Scientist: A lone histidine sits among the arginines of this helical site on ribonuclease P protein component 4 from Methanocella. The target sequence is MKGKSKKGRDQRSFNVDLANQRIERLFEMAAEVYPERPDLADRYVDIARRISMRHRVSIPRELKRNVCKDCYAYLRPGSNARVRADGHNVVITCLKCGGVRRYPYK

The starting nanobody, numbered sequentially along its chain, is QVQLVESGGGLVQAGGSLRLACIASGRDFILLVMAWFRQAPGKEREFVAAIDLILENTYYGESVKGRFTISRDNAKNTVYLQMNRLKPEDTAVYFCAAHIDYDLDVDPPENYDFWGQGTQVTVSS

Modelled complex:
């Protein structure tokens, strides 16, 4: 007997949309500050991850590649992350913690 | 730790205007929302207005919609409350509040981690 009202569902949809907007903006902010404040970029993506978990919304796949899966640092290719192709995958190495992840091209 | 300091309160006649300011200071903080609440004697703390510091969306309590405007200074950790067409029932202590929590609801006072000491606004008839 734990039914949600129609208003509850409308609020959930609004909250999901708001959460997605905050996540996208936080990743933009991380990219902007990274050259001067990589520590602040890390904090911005940490906030985005927590919003994603709190509201159960996925971080877009393209943006997930800018976060280390092991140490959660913001990853800037060519700076603190190395990106290589191995024929079938994009291979991303976090230079802070050594974590390696492979992502299929498709 | 974040400190919030309000200013701009005072005595004003009905129909007048006031502008409140709230300055956030501290070390290594990222605020997600800043808000104004008010409390009249004998009453519960009431939500007045909030601003989402990431997206800059603004929110207002029903009793102040159309009369009050919340804004921020992009270069500073400062939020303003412009209060126009003031009424005697706007008389209260106005509190600045802020949170770093990831909850999206802006009107419950329990969602706010930091509070200022408050500034008195008195509207005479």
């Amino acid at each position: 007997m734990k039914g949600k009202s129609k208003k509850g569902r409308d609020q959930r949809s609004f909250n999901v949309d708001l959460a997605n907007q905050r996540i996208e903006r936080l990743f933009e902010m991380a990219a902007e500050v990274y050259p001067e404040r990589p520590d602040l970029a890390d904090r911005y993506v940490d906030i985005a991850r927590r919003i994603s978990m709190r509201h159960r919304v996925s971080i877009p796949r393209e943006l997930k590649r800018n976060v280390c899966k092991d140490c959660y640092a913001y990853l800037r290719p060519g700076s603190n992350a190395r990106v290589r192709a191995d024929g079938h995958n994009v291979v991303i190495t976090c230079l802070k913690c050594g974590g390696v992840r492979r992502y299929p091209y498709k | 730790q974040v400190q919030l300091v309000e200013s701009g309160g005072g005595l004003v006649q009905a129909g007048g205007s006031l502008r409140l300011a709230c300055i956030a200071s501290g070390r290594d903080f990222i605020l997600l929302v800043m808000a104004w609440f008010r409390q009249a004697p004998g009453k519960e703390r009431e939500f007045v207005a909030a601003i989402d510091l990431i997206l800059e969306n603004t929110y207002y309590g029903e009793s102040v919609k159309g009369r009050f405007t919340i804004s921020r200074d992009n270069a500073k950790n400062t939020v303003y409350l412009q209060m126009n067409r003031l009424k005697p029932e706007d008389t209260a202590v106005y509190f600045c509040a802020a949170h770093i929590d990831y909850d999206l609801d802006v009107d419950p006072p329990e969602n706010y981690d930091f509070w200022g000491q408050g500034t008195q606004v008195t509207v005479s008839s």

How do they meet?

Colleague: All structures and binding outcomes here are computed, and none is measured. CDR1 lies against the target's R43, Y44 and I47, and CDR2 against its L18, R22 and R25. CDR3 reaches that histidine, H55, and the neighboring R54.

Scientist: What does the variant N57→T/D103→E/D107→A do?

Colleague: Predicted binding is about unchanged. In CDR3, the longer E103 keeps the aspartate's salt bridge to the target's R54. Binder position 57 gives up only a marginal touch, and 107 has no steady partner either way. The start remains the working design.

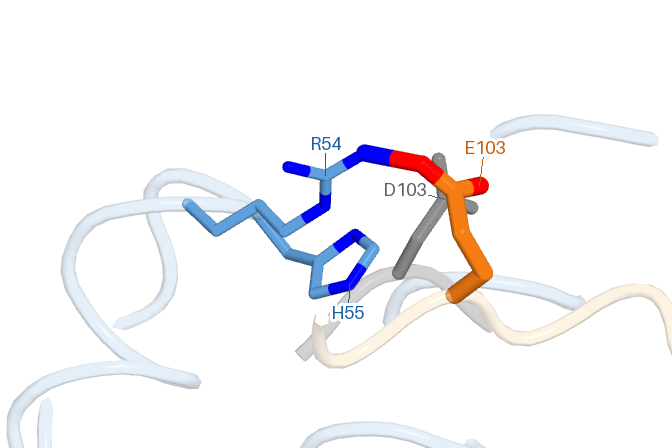
D103→E near the target's R54 and H55, with the old side chain gray, the new one orange and target residues blue. These views use one predicted model apiece and draw its polar contacts as dashes; the description keeps to bonds found in a majority of the models.

Scientist: And H99→M/D105→N/P108→L, all in CDR3?

Colleague: That is predicted to weaken binding. None of these positions has a firm target contact, yet the binder's Y102 leaves the target's I47 and R50 for R22. The substitutions may act indirectly, by reshaping the loop.

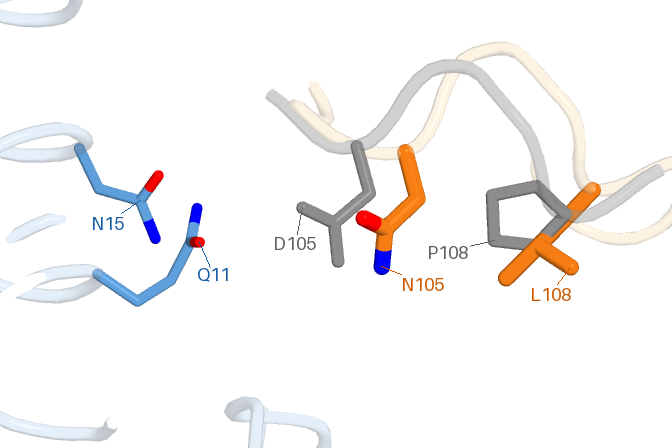
D105→N/P108→L with the target's Q11 and N15.

Scientist: What about D28→E/Y59→R?

Colleague: It is a poorer predicted binder. CDR1's position 28 loses its backbone hydrogen bond to the target's R43, and the pose shifts, also costing Y102 its bond to the target's H55. An added arginine may sit uneasily near this positive surface, though neither substitution is isolated.

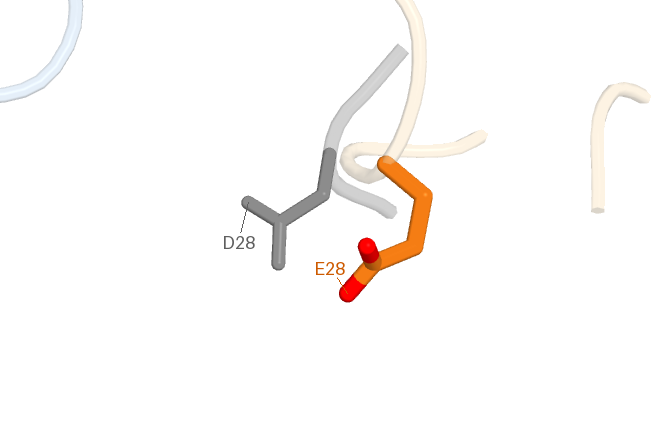
D28→E, with the old binder laid onto the new pose and no target residue close enough to draw.

Scientist: How does D28→T/D52→P/D103→R fare?

Colleague: It is predicted to bind far worse, and no reliable complex emerges. The replaced aspartates engage the target's R43, R22 and R54 respectively, and proline also constrains the CDR2 backbone. Blame can't be assigned to any one substitution.

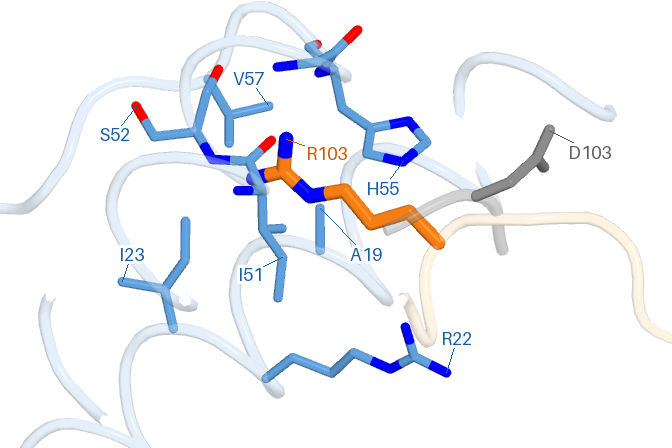
D103→R laid onto the earlier pose, near the target's R22, R54 and H55.

Scientist: And I100→V/D103→E?

Colleague: The calculation sees little difference. Binder position 100 has no steady contact before or after, and E103 again pairs with the target's R54. Either acid seems to reach.

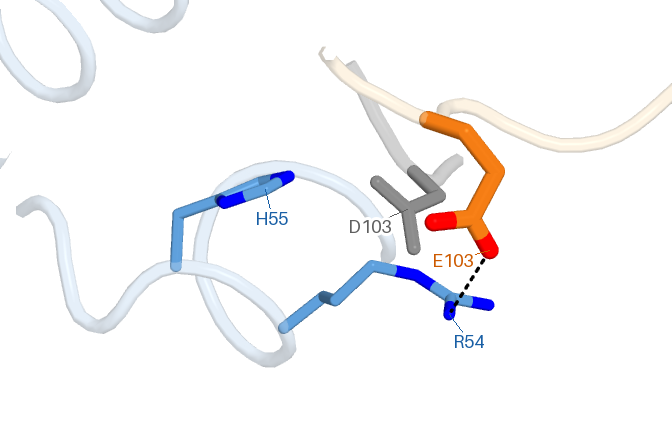
D103→E beside the target's R54 and H55.

Scientist: What happens with D28→L/F29→W/L104→R?

Colleague: It is strongly disfavored by the calculation, which finds no dependable placement. CDR3's L104 normally nestles among the target's N15, L18, A19, R22 and H55. An arginine there would bring like charge toward R22, though the CDR1 substitutions may contribute too.

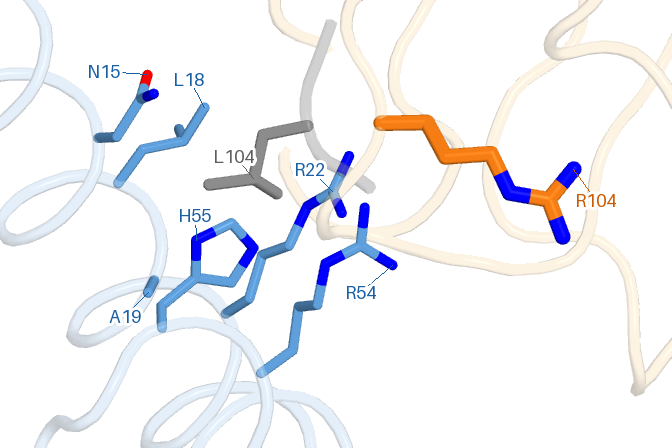
L104→R laid onto the earlier pose, among the target's L18, A19, R22 and H55.

Scientist: Then D28→F/I54→L/L104→F?

Colleague: That is expected to hurt badly, leaving the docking uncertain. CDR2's I54 rests against the target's R22, R25, L26 and M29. Both it and L104 stay hydrophobic, so shape may matter, or the cost may lie in losing D28.

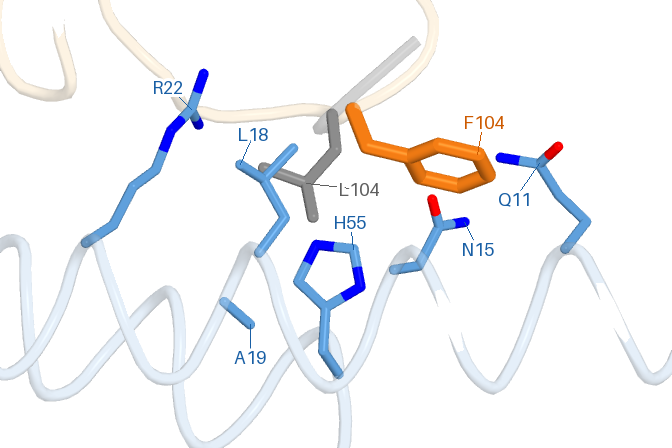
L104→F laid onto the earlier pose, near the target's N15, L18 and H55.

Scientist: What about D101→E/Y102→R/D103→T?

Colleague: The variant is predicted to bind worse. E101 bridges to the target's R50 as well as R54, but T103 trades a salt bridge for a backbone bond to R22. R102 loses the tyrosine's packing against the target's I47, R50 and I51 and its bond to H55, which may outweigh the added bridge.

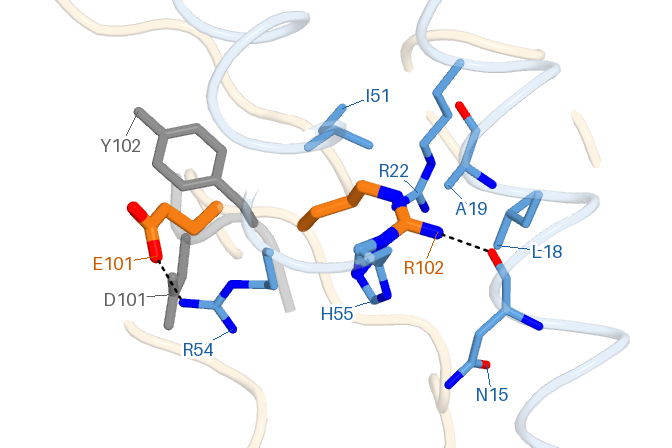
Y102→R/D101→E near the target's R22, I51, R54 and H55.

Scientist: And F29→Q/I30→W/Y102→G?

Colleague: The calculation disfavors it. In CDR1, W30 keeps the target's R43 and I47 but loses L40 and Y44, despite its size. G102 has no side chain to cover the target's I47 and I51, and makes only a backbone bond to R22. Less nonpolar contact plausibly explains the decline.

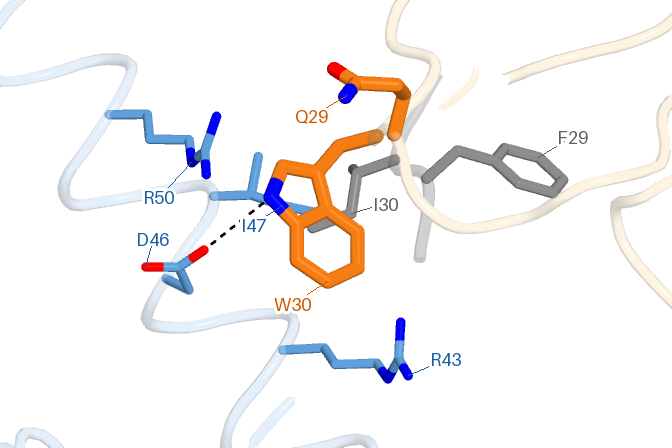
I30→W/F29→Q, with the old binder laid onto the new pose, near the target's R43, I47 and R50.

Scientist: How about I30→Q/I54→W/Y102→L?

Colleague: It is a far poorer predicted binder, without a trustworthy pose. A packing residue changes in every CDR: one turns polar, one grows and one loses its ring. Their effects can't be separated.

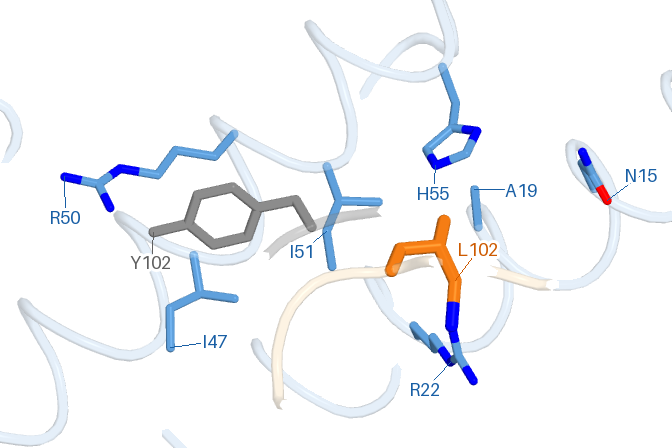
Y102→L near the target's I47, R50, I51 and H55.

Scientist: What does F29→R/D103→Y/L104→R do?

Colleague: It is expected to hurt. Y103 merely grazes the target's R54, with the salt bridge gone, and R104 keeps only N15 from the leucine's pocket. The binder's Y102 also slips off the target's I47 and R50, suggesting that CDR3 sits less snugly.

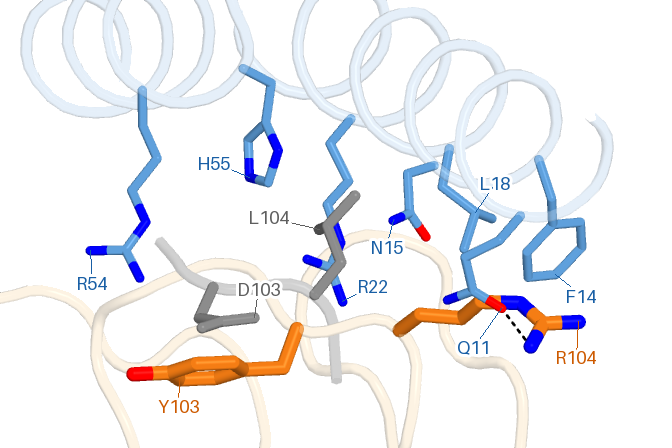
L104→R/D103→Y near the target's N15, R22, R54 and H55.

Scientist: And F29→L/Y102→T/P109→E?

Colleague: This is predicted to strengthen binding and becomes the working design. The small, branched T102 keeps the target's R50 and I51 and the backbone bond to H55, so the ring appears dispensable. L29 only brushes the target's R43, and E109 has no steady partner. The contacts don't explain the gain.

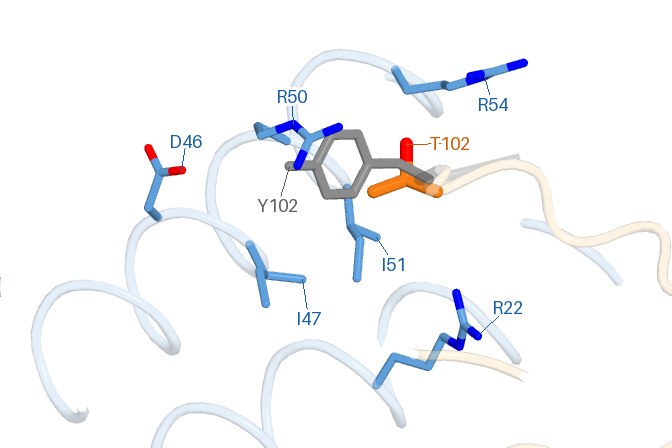
Y102→T near the target's I47, R50, I51 and R54.

Scientist: From there, what about I54→E/D105→A?

Colleague: It is predicted to weaken binding sharply, and the pose becomes unreliable. An acid might seem suited to the target's R22 and R25, but arginine has a hydrocarbon stem, and the binder's I54 also lies against L26. Losing that nonpolar fit is the likelier cause, since D105 has no steady contact.

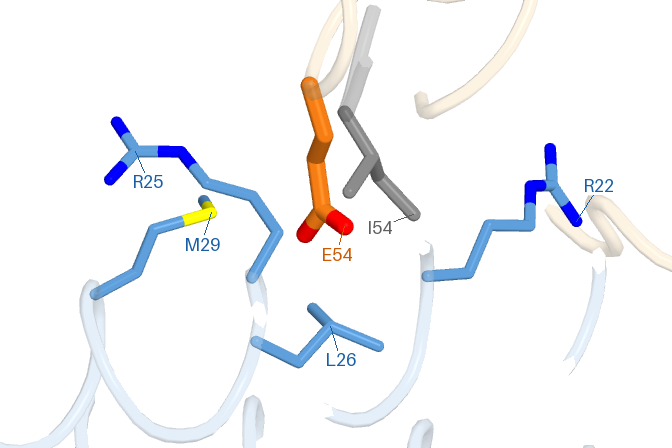
I54→E laid onto the earlier pose, near the target's R22, R25, L26 and M29.

Scientist: And D52→S/L55→I/N57→Y, all in CDR2?

Colleague: The calculation favors it, so it is carried forward. Y57 lays its ring against the target's F14 and L18, where asparagine hardly reached, while I55 keeps Q21 and R22. S52 gives up the salt bridge to R22, but the pose shifts and the binder's Y59 hydrogen-bonds to that arginine. In CDR1, I30 moves onto the target's M29 and L31 onto Y44. The new packing may more than repay the lost bridge.

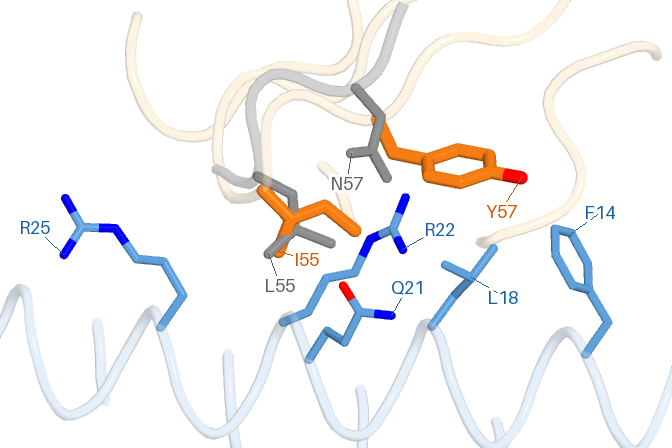
L55→I/N57→Y near the target's F14, L18, Q21 and R22.

Scientist: What about D103→R/L104→P?

Colleague: That is expected to help, and it becomes the working design. The salt bridge to the target's R54 gives way to like charges close together, normally a cost. However, R103 takes over the backbone bond to the target's H55, P104 sits against R54 and H55, and T102 gains packing and a hydrogen bond with R54. Proline may hold the loop in a better-fitting shape, but neither substitution can be credited alone.

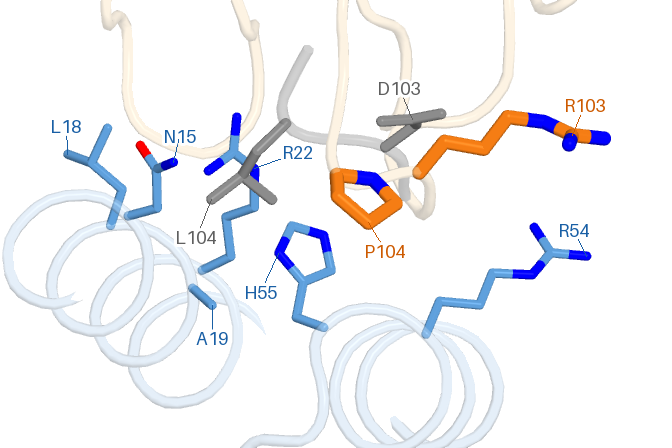
L104→P/D103→R near the target's R22, R54 and H55.

Scientist: How does D28→L/Y57→F fare?

Colleague: It is predicted to bind much worse, with no settled pose. The binder's D28 now forms a salt bridge to the target's R43, which leucine cannot. F57 retains the ring and lacks only the hydroxyl, so the lost charge is the stronger suspect.

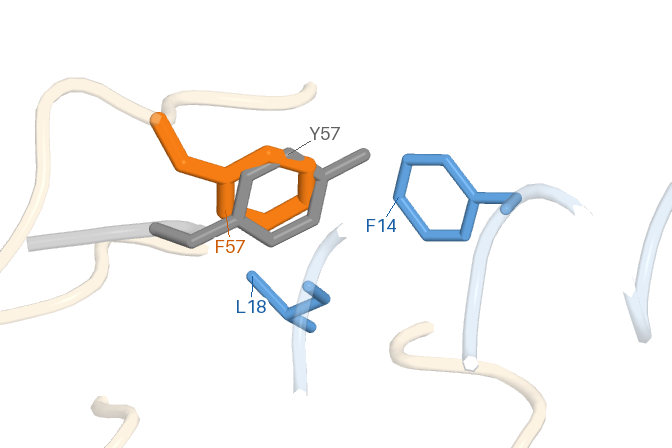
Y57→F beside the target's F14 and L18.

Scientist: And S52→K/I54→L?

Colleague: The calculation heavily disfavors it and can't place the binder reliably. Lysine would put a long, positive side chain near the target's R22, while leucine moves the branch point of the residue lying against R25 and L26. Either could spoil the fit.

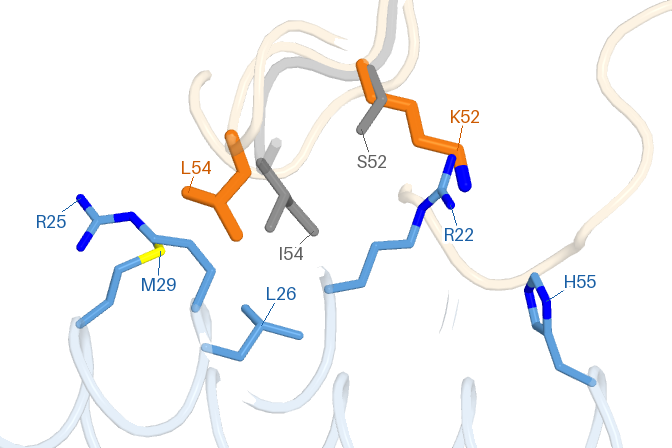
I54→L/S52→K laid onto the earlier pose, near the target's R22, R25 and L26.

Scientist: What of I55→L/T102→H/P104→L?

Colleague: It is expected to hurt greatly, and no credible arrangement emerges. Both leucines restore starting residues, but in changed surroundings. Histidine may also be too bulky where T102 now fits among the target's I47, R50, I51 and R54.

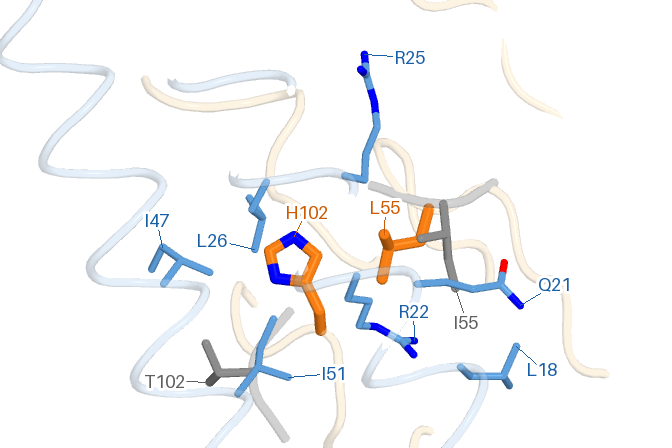
T102→H/I55→L laid onto the earlier pose, near the target's L18, R22, I47 and I51.

Scientist: And S52→Y/P104→A?

Colleague: That is a much poorer predicted binder, again without a dependable pose. Tyrosine may crowd the target's R22, and alanine removes the rigid ring that lies against R54 and H55.

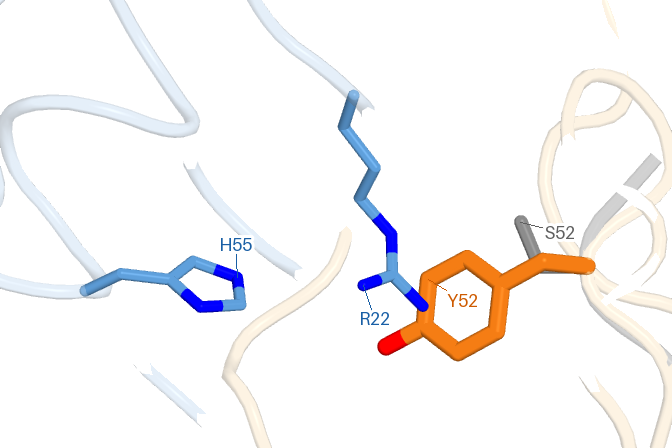
S52→Y laid onto the earlier pose, near the target's R22 and H55.

Scientist: Which design is best overall?

Colleague: The one carrying F29→L/D52→S/L55→I/N57→Y/Y102→T/D103→R/L104→P/P109→E. It is predicted to bind far better than the start, with a confidently modelled interface. Its sequence is QVQLVESGGGLVQAGGSLRLACIASGRDLILLVMAWFRQAPGKEREFVAAISLIIEYTYYGESVKGRFTISRDNAKNTVYLQMNRLKPEDTAVYFCAAHIDTRPDVDPEENYDFWGQGTQVTVSS

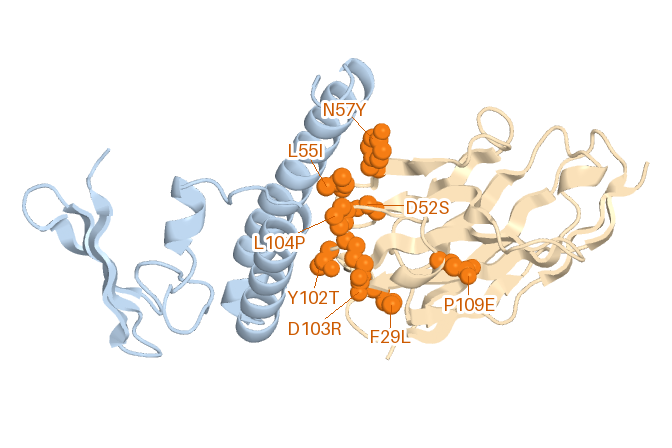
The whole final complex, with the target pale blue, the binder pale orange and side chains that differ from the start as orange spheres.

Scientist: So what does this target want from a binder?

Colleague: The predictions favor close nonpolar packing along its helices, with a few well-placed polar partners. In CDR2, that means isoleucines at 54 and 55 against the target's L18, R22, R25 and L26, a tyrosine at 57 over F14 and L18, and a small residue at 52. The binder's Y59 and D101 both engage the target's R22. In CDR1, D28 pairs with the target's R43, while I30 and L31 cover M29 and Y44. In CDR3, the predictions favor a compact T102 against the target's I47, I51 and R54, followed by R103 and P104 together beside H55.

They disfavor variants that replace the binder's D28 or I54, enlarge S52, or remove P104 once it is in place, though each such substitution comes with others. Charge alone is a poor guide: on this arginine-rich surface, salt bridges can be given up when the loops appear to fit better without them.